Nanobody design against a CopG family regulator

The nanobody covered a stretch of beta strand, with the short helix and loops beside it, on a putative CopG family transcriptional regulator from Thermogladius. This surface combined exposed backbone, nonpolar side chains and scattered charges.

Target sequence: MKRRRFGISLPEELACELDRISREHGLDRSSVIATAVEKYVEGMSHYKNRHECLGVCIAVTEGEPNLRLEEFREVVVGYYHNHAKGLCLNIFVLRGDSNKVLELYYKLKKSSKKTVLVPLH

Starting nanobody: QVQLVESGGGSVQAGGSLRLSCAASGSTGMIFMKAWFRQAPGKGREGVAVIVRGKKYADAVKGRFTISQDNAKNTLYLQMNSLKPEDTAMYYCAASKSGFVELDLFAPELYDYWGQGTQVTVSS

Computed backbone of the complex, before any changes:
């Protein structure tokens, strides 16, 4: 595997956290950074090419999500929710056009306390 | 909070047609699936048609009934053609804010919201 070397500059607090996490998990800093960059690149380019997407989206919202499921009917094959104390856990099972899946994800991300998209394909 | 109100029921001769409507109001944005059910006297509620990602029909009505919706009006429709006396029943609109397309979508227990029903009577 070809490796490329370069330096980076991080805010002090973040650098300290990186050092701590690396030590606690027995990892070198390059390995931690490579994993983080890989996850970031996946998130930025997962939907670079249009494709049939299979995945799960989990969103924590205050109350009912501010969206119309009808707009995403072509990609939402399952929806489950549970409400407690003004919070709603939403689980979307997704299959279909990746552009439409991404549209749903970003719409949820704008209005959610937490949003996780787990692409399976 | 979702309220469902059916209309368009009535009496018709066998071979005729009717179009049922179901107006939805309240917090309708997170409705996942919508369905028509029917209940004949002395029988349980049975599924007729479901709209979710796609459309699903009970075998007894395939080719004769069409489920559709108008998203702008929050209205669900059931076009019923080539009606038979055995289609005589109270027809109910139902909706759920949860589900999964691989379940038995004709199971009434999957639906949280129900209308009061509209009677359809098909005479010989």
């Amino acid at each position: 595997m070809k490796r490329r070397r370069f330096g980076i500059s991080l805010p002090e607090e973040l650098a300290c956290e990186l050092d701590r996490i690396s030590r606690e998990h027995g990892l070198d800093r390059s390995s931690v950074i490579a994993t983080a960059v890989e996850k970031y690149v996946e998130g930025m380019s997962h939907y670079k090419n249009r494709h049939e997407c299979l995945g799960v989206c989990i969103a924590v919202t205050e109350g009912e999500p501010n969206l119309r499921l009808e707009e995403f009917r072509e990609v939402v094959v399952g929806y489950y929710h549970n409400h407690a104390k003004g919070l709603c856990l939403n689980i979307f099972v997704l299959r279909g056009d990746s552009n439409k899946v991404l549209e749903l994800y970003y719409k949820l991300k704008k209005s959610s306390k937490k949003t996780v998209l787990v692409p399976l394909h | 909070q979702v309220q469902l109100v059916e209309s368009g029921g009535g009496s018709v001769q066998a071979g005729g047609s009717l179009r049922l409507s179901c107006a939805a109001s309240g917090s309708t944005g997170m409705i996942f699936m919508k369905a028509w059910f029917r209940q004949a006297p002395g029988k349980g509620r049975e599924g007729v048609a479901v709209i979710v990602r796609g459309k699903k029909y009970a075998d007894a009505v395939k080719g004769r009934f069409t489920i559709s919706q108008d998203n702008a009006k929050n209205t669900l429709y059931l076009q019923m053609n080539s009606l038979k006396p055995e289609d005589t029943a109270m027809y109910y609109c139902a909706a759920s804010k949860s589900g999964f397309v691989e379940l038995d979508l004709f199971a009434p227990e999957l639906y949280d919201y129900w209308g009061q029903g509209t009677q359809v009577t098909v005479s010989s």

All structures and outcomes here came from computer prediction, and none was measured in a lab. Numbering runs sequentially along each chain, with no antibody scheme. Residues cited from 64 to 95 belong to the target, and all others to the binder. Each mutant was made from and compared with the template, the best design up to that point.

The first mutant combined G29T in CDR1 with F100S in CDR3. G29 had shared a backbone hydrogen bond with target L69, and F100 had rested on V77 and G78. The modelled interface improved, and both swaps entered the template. T29 kept the bond and added contact with R68, while S100 only grazed the strand. The added packing may have helped, though neither swap was tested alone.

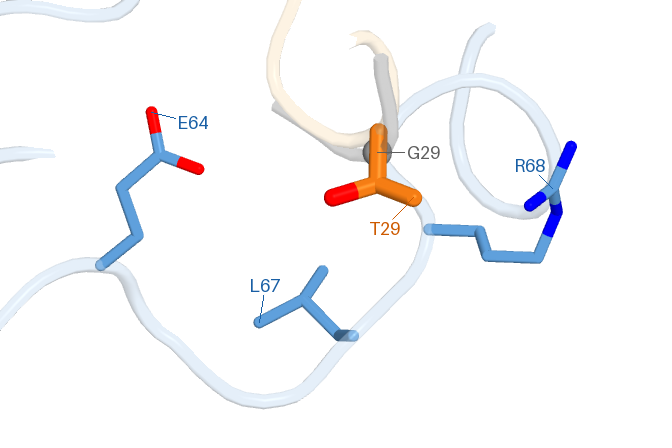
G29T near target E64, L67 and R68, with the old side chain gray, the new one orange and target residues blue. Each close-up shows one of several predicted models, with close polar atoms joined by dashes; the text goes by what most predictions agree on, which may be fewer bonds.

S98H and L103G changed CDR3, where S98 had brushed target Y79, Y80 and H81 and L103 had made no lasting contact. The pair was computed to be favorable and was kept. The new residues touched no more than the old, but binder K97 now packed against E64, suggesting an indirect effect through loop shape.

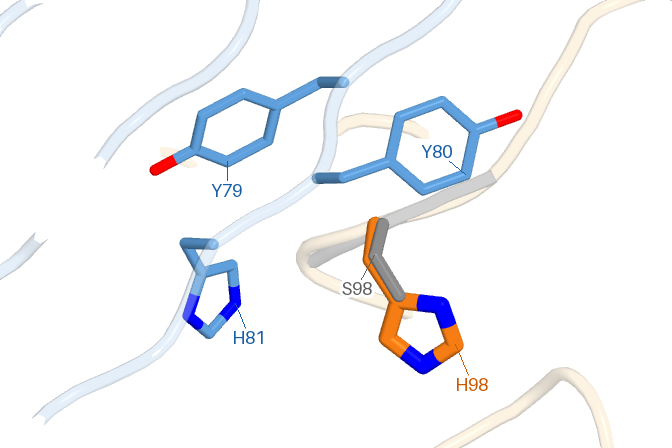
S98H beside target Y79, Y80 and H81.

V52L altered a CDR2 residue that had skimmed target R73, and G99W replaced a glycine bonded backbone to backbone with Y79. The modelled interface deteriorated sharply, leaving the template unchanged. No reliable binding arrangement emerged, perhaps because tryptophan could not fit where the backbones met.

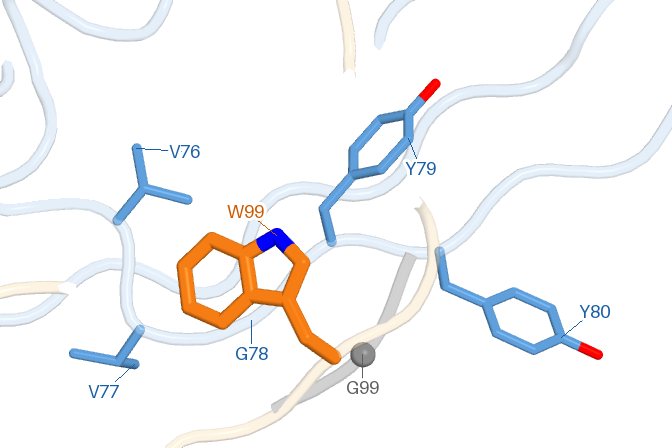
G99W with target residues V76 through Y80.

Next came R53M, S96A and L110E. In CDR2, R53 had touched target V77 and bonded to the backbones of E74 and R95, close to the positive charge of R95. The other two had no steady contacts. The modelled interface improved, and all three were carried forward. M53 lay against L69 and R73, so nonpolar packing and relief of charge repulsion plausibly contributed.

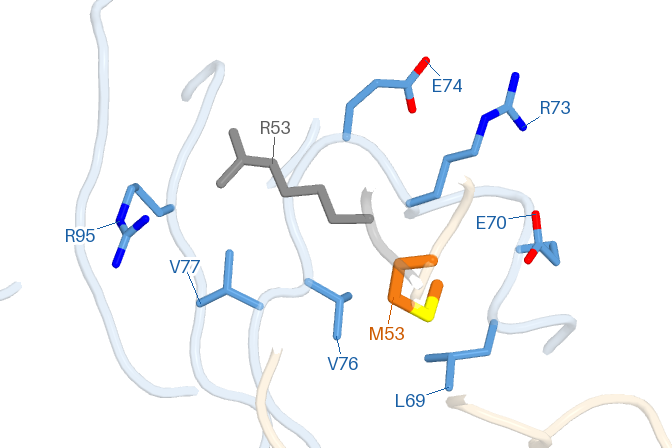
R53M among target L69, R73, E74, V77 and R95.

T29S, F32Y and K97R came together. T29 had contacted target R68 and L69, F32 in CDR1 had covered L69 and V76 through Y79, and K97 had a salt bridge to E64 and a backbone bond to H81. This mutant was computed to be strongly unfavorable. S29 kept its contacts and R97 its polar ones, but Y32 bonded to the strand backbone, M53 shifted, and binder E102 lost its salt bridge to R95. The added hydroxyl may have disturbed a snug nonpolar site.

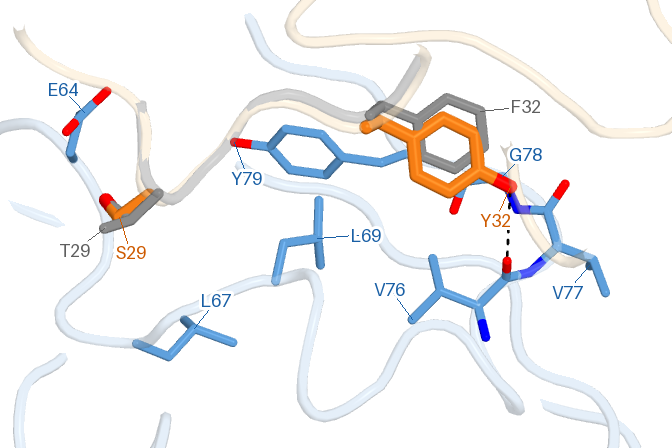
F32Y and T29S with target E64, L67, L69 and V76 through Y79.

S27L and T29E replaced a CDR1 serine that had grazed target E64 and the threonine on R68 and L69. A large deterioration of the modelled interface followed. L27 made no stable contact, while E29 lost the L69 bond and sat against E64, where the two acids probably repelled each other.

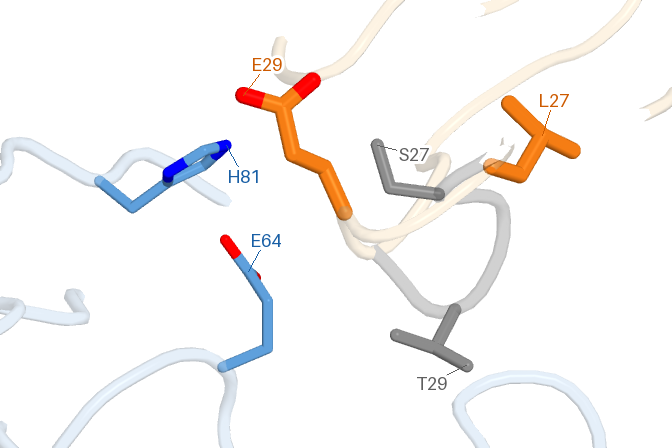
T29E and S27L near target E64 and H81, with the old binder laid onto the new pose.

F32Y was then paired with E102K, changing the ring on the target strand and the CDR3 partner of R95. The result was computed to be highly unfavorable, with no dependable placement of the binder. Lysine would have faced a like charge at R95, possibly compounding any cost of the tyrosine.

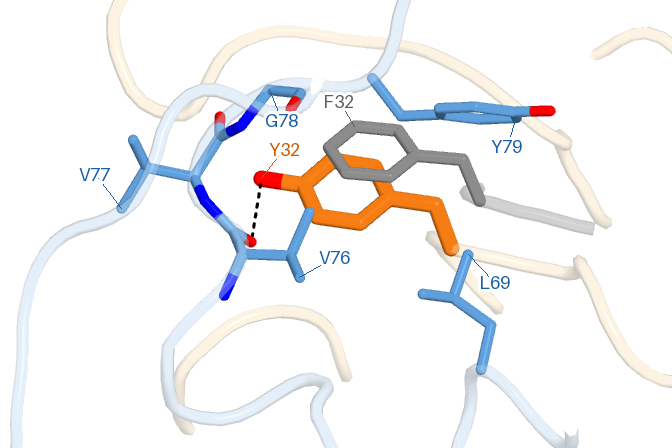
F32Y against target L69 and V76 through Y79.

G99S and S100A altered the glycine bonded to target Y79 and its neighbor, which had lightly touched V77, G78 and Y80. The modelled interface deteriorated greatly. S99 kept the backbone bond and added contacts with Y79 and Y80, and A100 grazed Y80, but F32 left V77 and M53 left L69 and R73. Even a small side chain at 99 may have pushed the binder out of position.

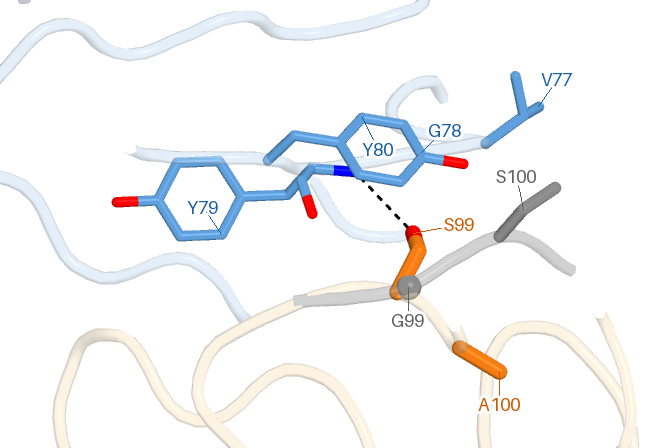
G99S and S100A along target V77 through Y80.

M53N replaced the methionine on target L69 and R73, while S100F restored the original ring in place of the lightly touching serine. The modelled interface was essentially unchanged, and the template stayed. N53 hydrogen bonded to R73 and E74, and F100 leaned on V77. Polar contacts may have substituted for packing at 53, or the swaps may have offset each other.

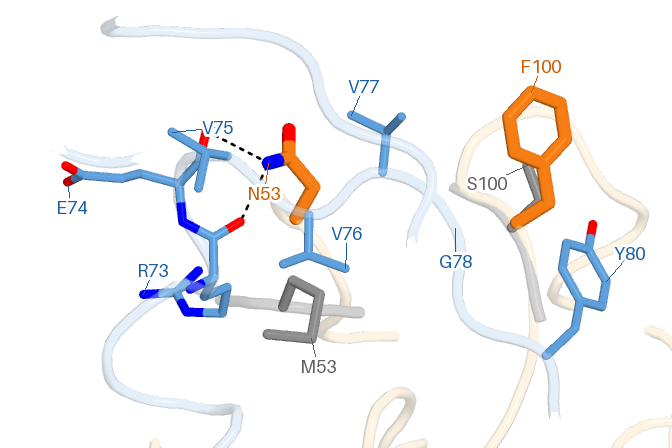
M53N and S100F with target R73, E74, V77 and G78.

Another mutant carried I31V, M53D and S100Y. I31 had only brushed target L69, M53 had rested on L69 and R73, and S100 had skimmed the strand. The trio was computed to be very unfavorable and gave no trustworthy pose. Aspartate near the acidic E70 and E74 was one possible cause, but there were no contacts to confirm it.

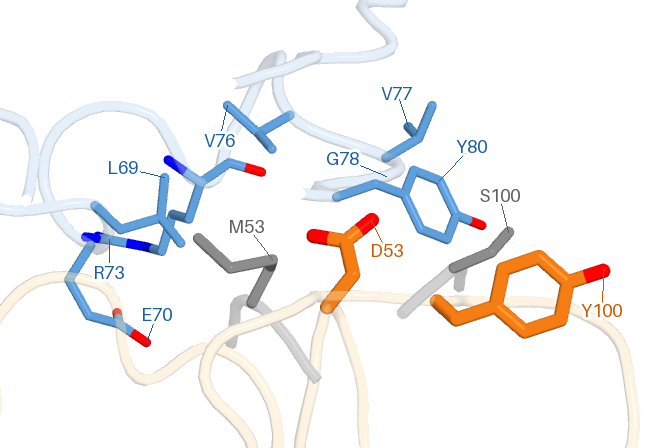
S100Y and M53D near target L69, E70, R73 and V77, with the mutant laid onto the earlier design's pose.

T29G and K97E removed the side chain on target R68 and reversed the charge paired with E64. The modelled interface deteriorated. Both positions kept their backbone bonds, but the R68 packing and the salt bridge disappeared. Repulsion between E97 and E64 likely added to those losses.

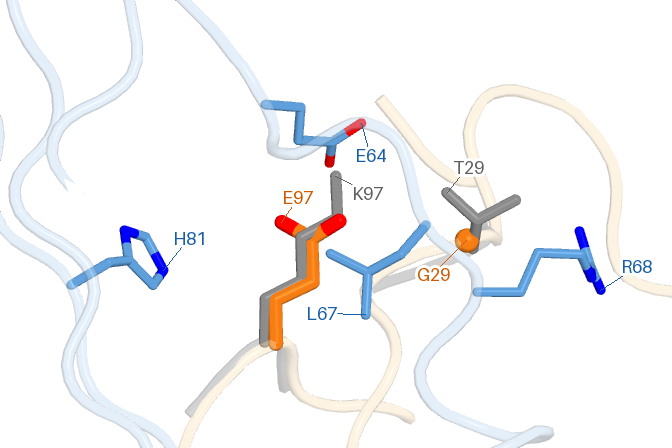
T29G and K97E with target E64, L67, R68 and H81.

I31V, F32L and G99R changed, respectively, a light contact with target L69, the ring over the strand and the glycine paired with Y79. The modelled interface deteriorated severely, and the binder could not be placed with confidence. Leucine may have underfilled the ring's site, and arginine may have crowded the paired backbones.

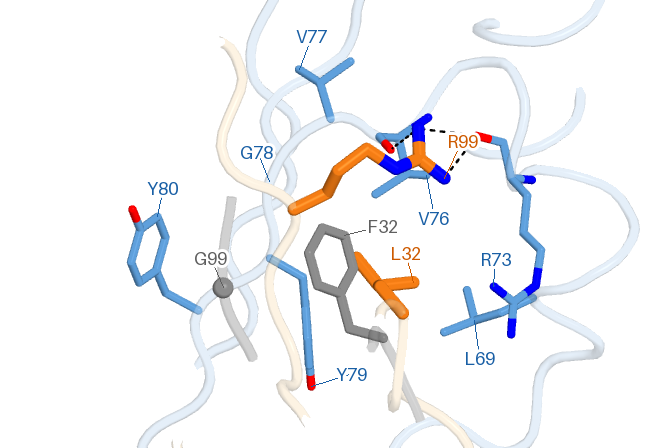
F32L and G99R near target L69, R73 and V76 through Y80.

S27G and F32E replaced the serine grazing target E64 and the phenylalanine on L69 and the strand. These swaps were computed to be strongly unfavorable. No convincing pose remained, and the cost of burying a charge on a nonpolar patch seemed the likelier cause.

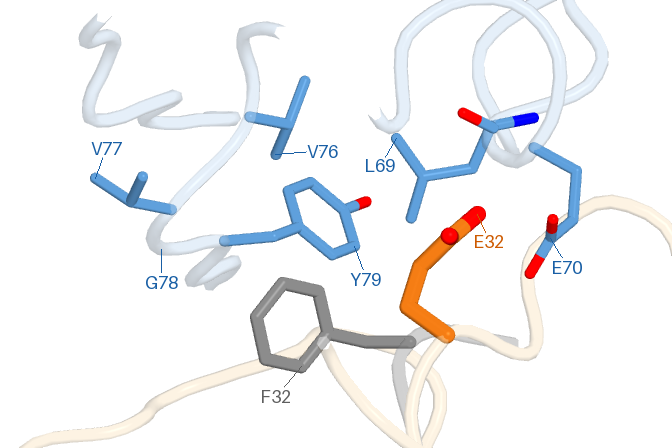
F32E near target L69, E70 and V76 through Y79, with the mutant laid onto the earlier design's pose.

T29E was also tried with G54S. T29 had engaged target R68 and L69, and G54 in CDR2 had lightly touched E70 and R73. The combination was computed to be unfavorable. Here E29 kept the threonine's contacts, S54 made no steady ones, and M53 slid to E74 and V77. The contacts did not show which swap was responsible.

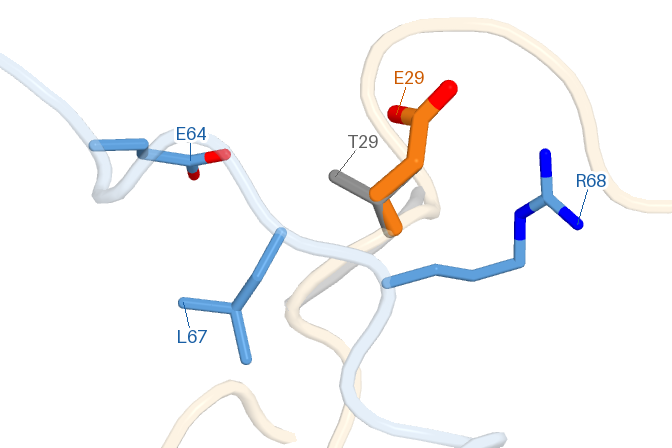
T29E beside target E64, L67 and R68.

I31H and V101Q changed the isoleucine brushing target L69 and a CDR3 valine that had both packed against V77 and paired with its backbone. The modelled interface deteriorated drastically, leaving no reliable pose. Both swaps made nonpolar positions polar, and glutamine may have suited V77 poorly.

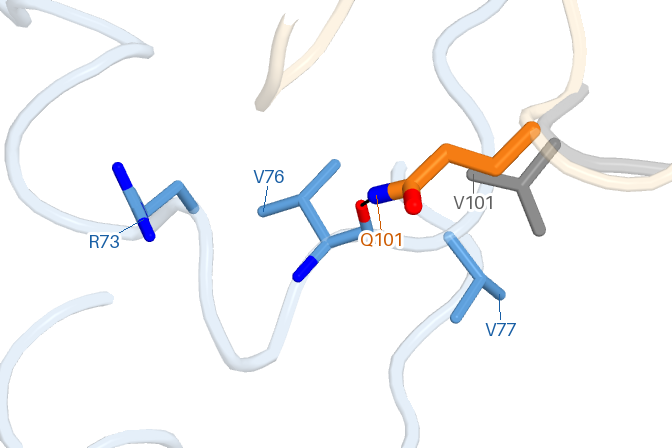
V101Q with target R73, V76 and V77.

M30I came with G54F. M30 in CDR1 had reached among target E64, P65, L67, L69, Y79 and F92, whereas G54 had merely skimmed E70 and R73. The mutant was computed to be highly unfavorable. I30 touched the same residues, F54 found no steady partner, and M53 lost L69. A branched side chain may have fitted the pocket less well, or CDR2 may have needed the flexibility of glycine.

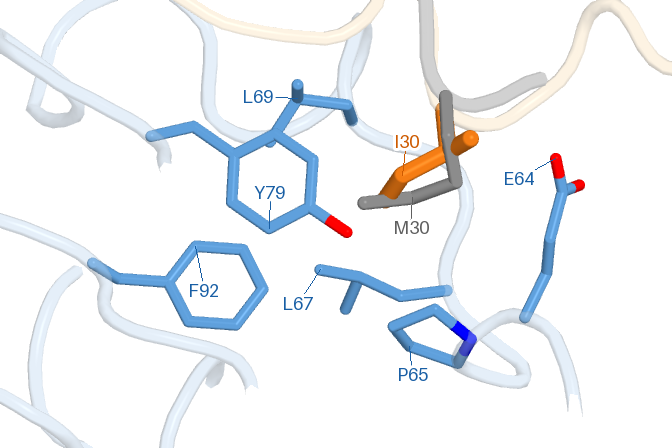
M30I among target E64, P65, L67, L69, Y79 and F92.

S27Q and S100I replaced serines in faint contact with target E64 and the strand, respectively. The modelled interface deteriorated. Q27 stayed peripheral and I100 settled on G78, while M53 left L69 and R73 and K97 lost its packing on E64. These shifts may have outweighed the local gain.

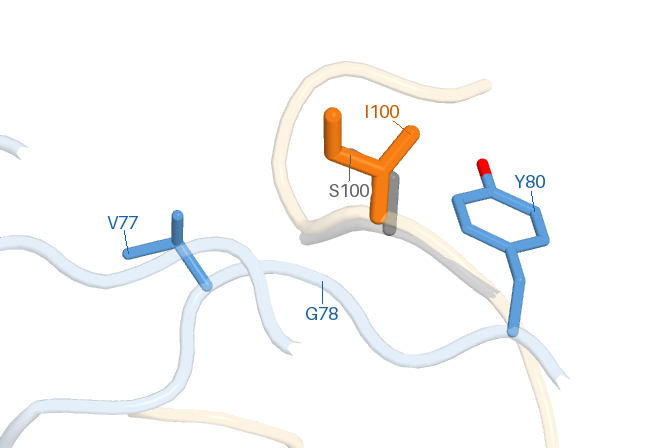
S100I beside target V77, G78 and Y80.

M30Q and F32Y added polar groups to the pocket lined by target L67, L69 and F92 and to the neighboring patch on the strand. They were computed to be very unfavorable. Q30 bonded to the backbones of P65 and L67 but lost L69, Y79 and F92. Y32 again bonded to the strand, and binder E102 again lost R95. The new hydrogen bonds apparently did not repay the lost packing.

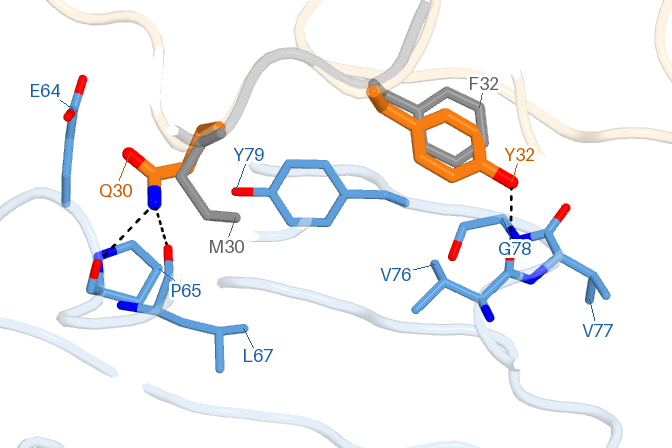
F32Y and M30Q with target E64, P65, L67 and V76 through Y79.

The best design was the fourth mutant, carrying G29T, R53M, S96A, S98H, F100S, L103G and L110E. Its modelled interface was confidently predicted and had improved greatly over the start.

Final nanobody: QVQLVESGGGSVQAGGSLRLSCAASGSTTMIFMKAWFRQAPGKGREGVAVIVMGKKYADAVKGRFTISQDNAKNTLYLQMNSLKPEDTAMYYCAAAKHGSVEGDLFAPEEYDYWGQGTQVTVSS

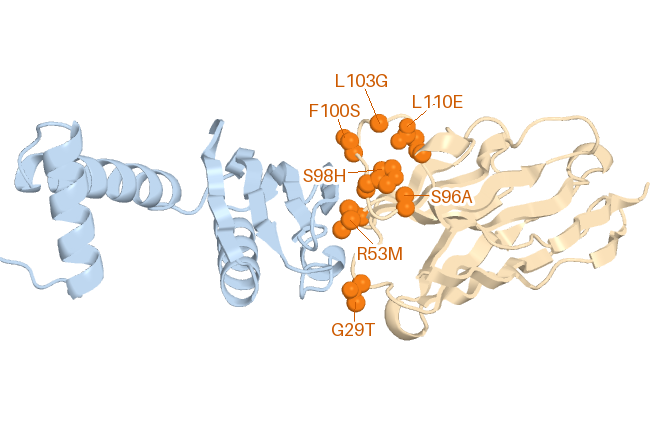
The final complex, with the target pale blue, the binder pale orange and side chains that differ from the start as orange spheres.

Overall, the predictions favored two nonpolar anchors in CDR1: an unbranched M30 reaching toward target L69, Y79 and F92, and an aromatic F32 without a hydroxyl over the strand. They also favored backbone pairing of binder T29 with L69, G99 with Y79 and V101 with V77, with no side chain at 99 and a nonpolar one at 101. Complementary charges flanked this core, binder K97 facing E64 and E102 facing R95. Position 53 did best when uncharged, and 100 accepted serine or phenylalanine in the combinations tried.

Because swaps always came in groups, the preference at any one position remained an inference. The predictions argued against polar groups at 30, 32 or 101, added bulk at 54 or 99, acids at 29 or 53, and charge reversal at 97 or 102.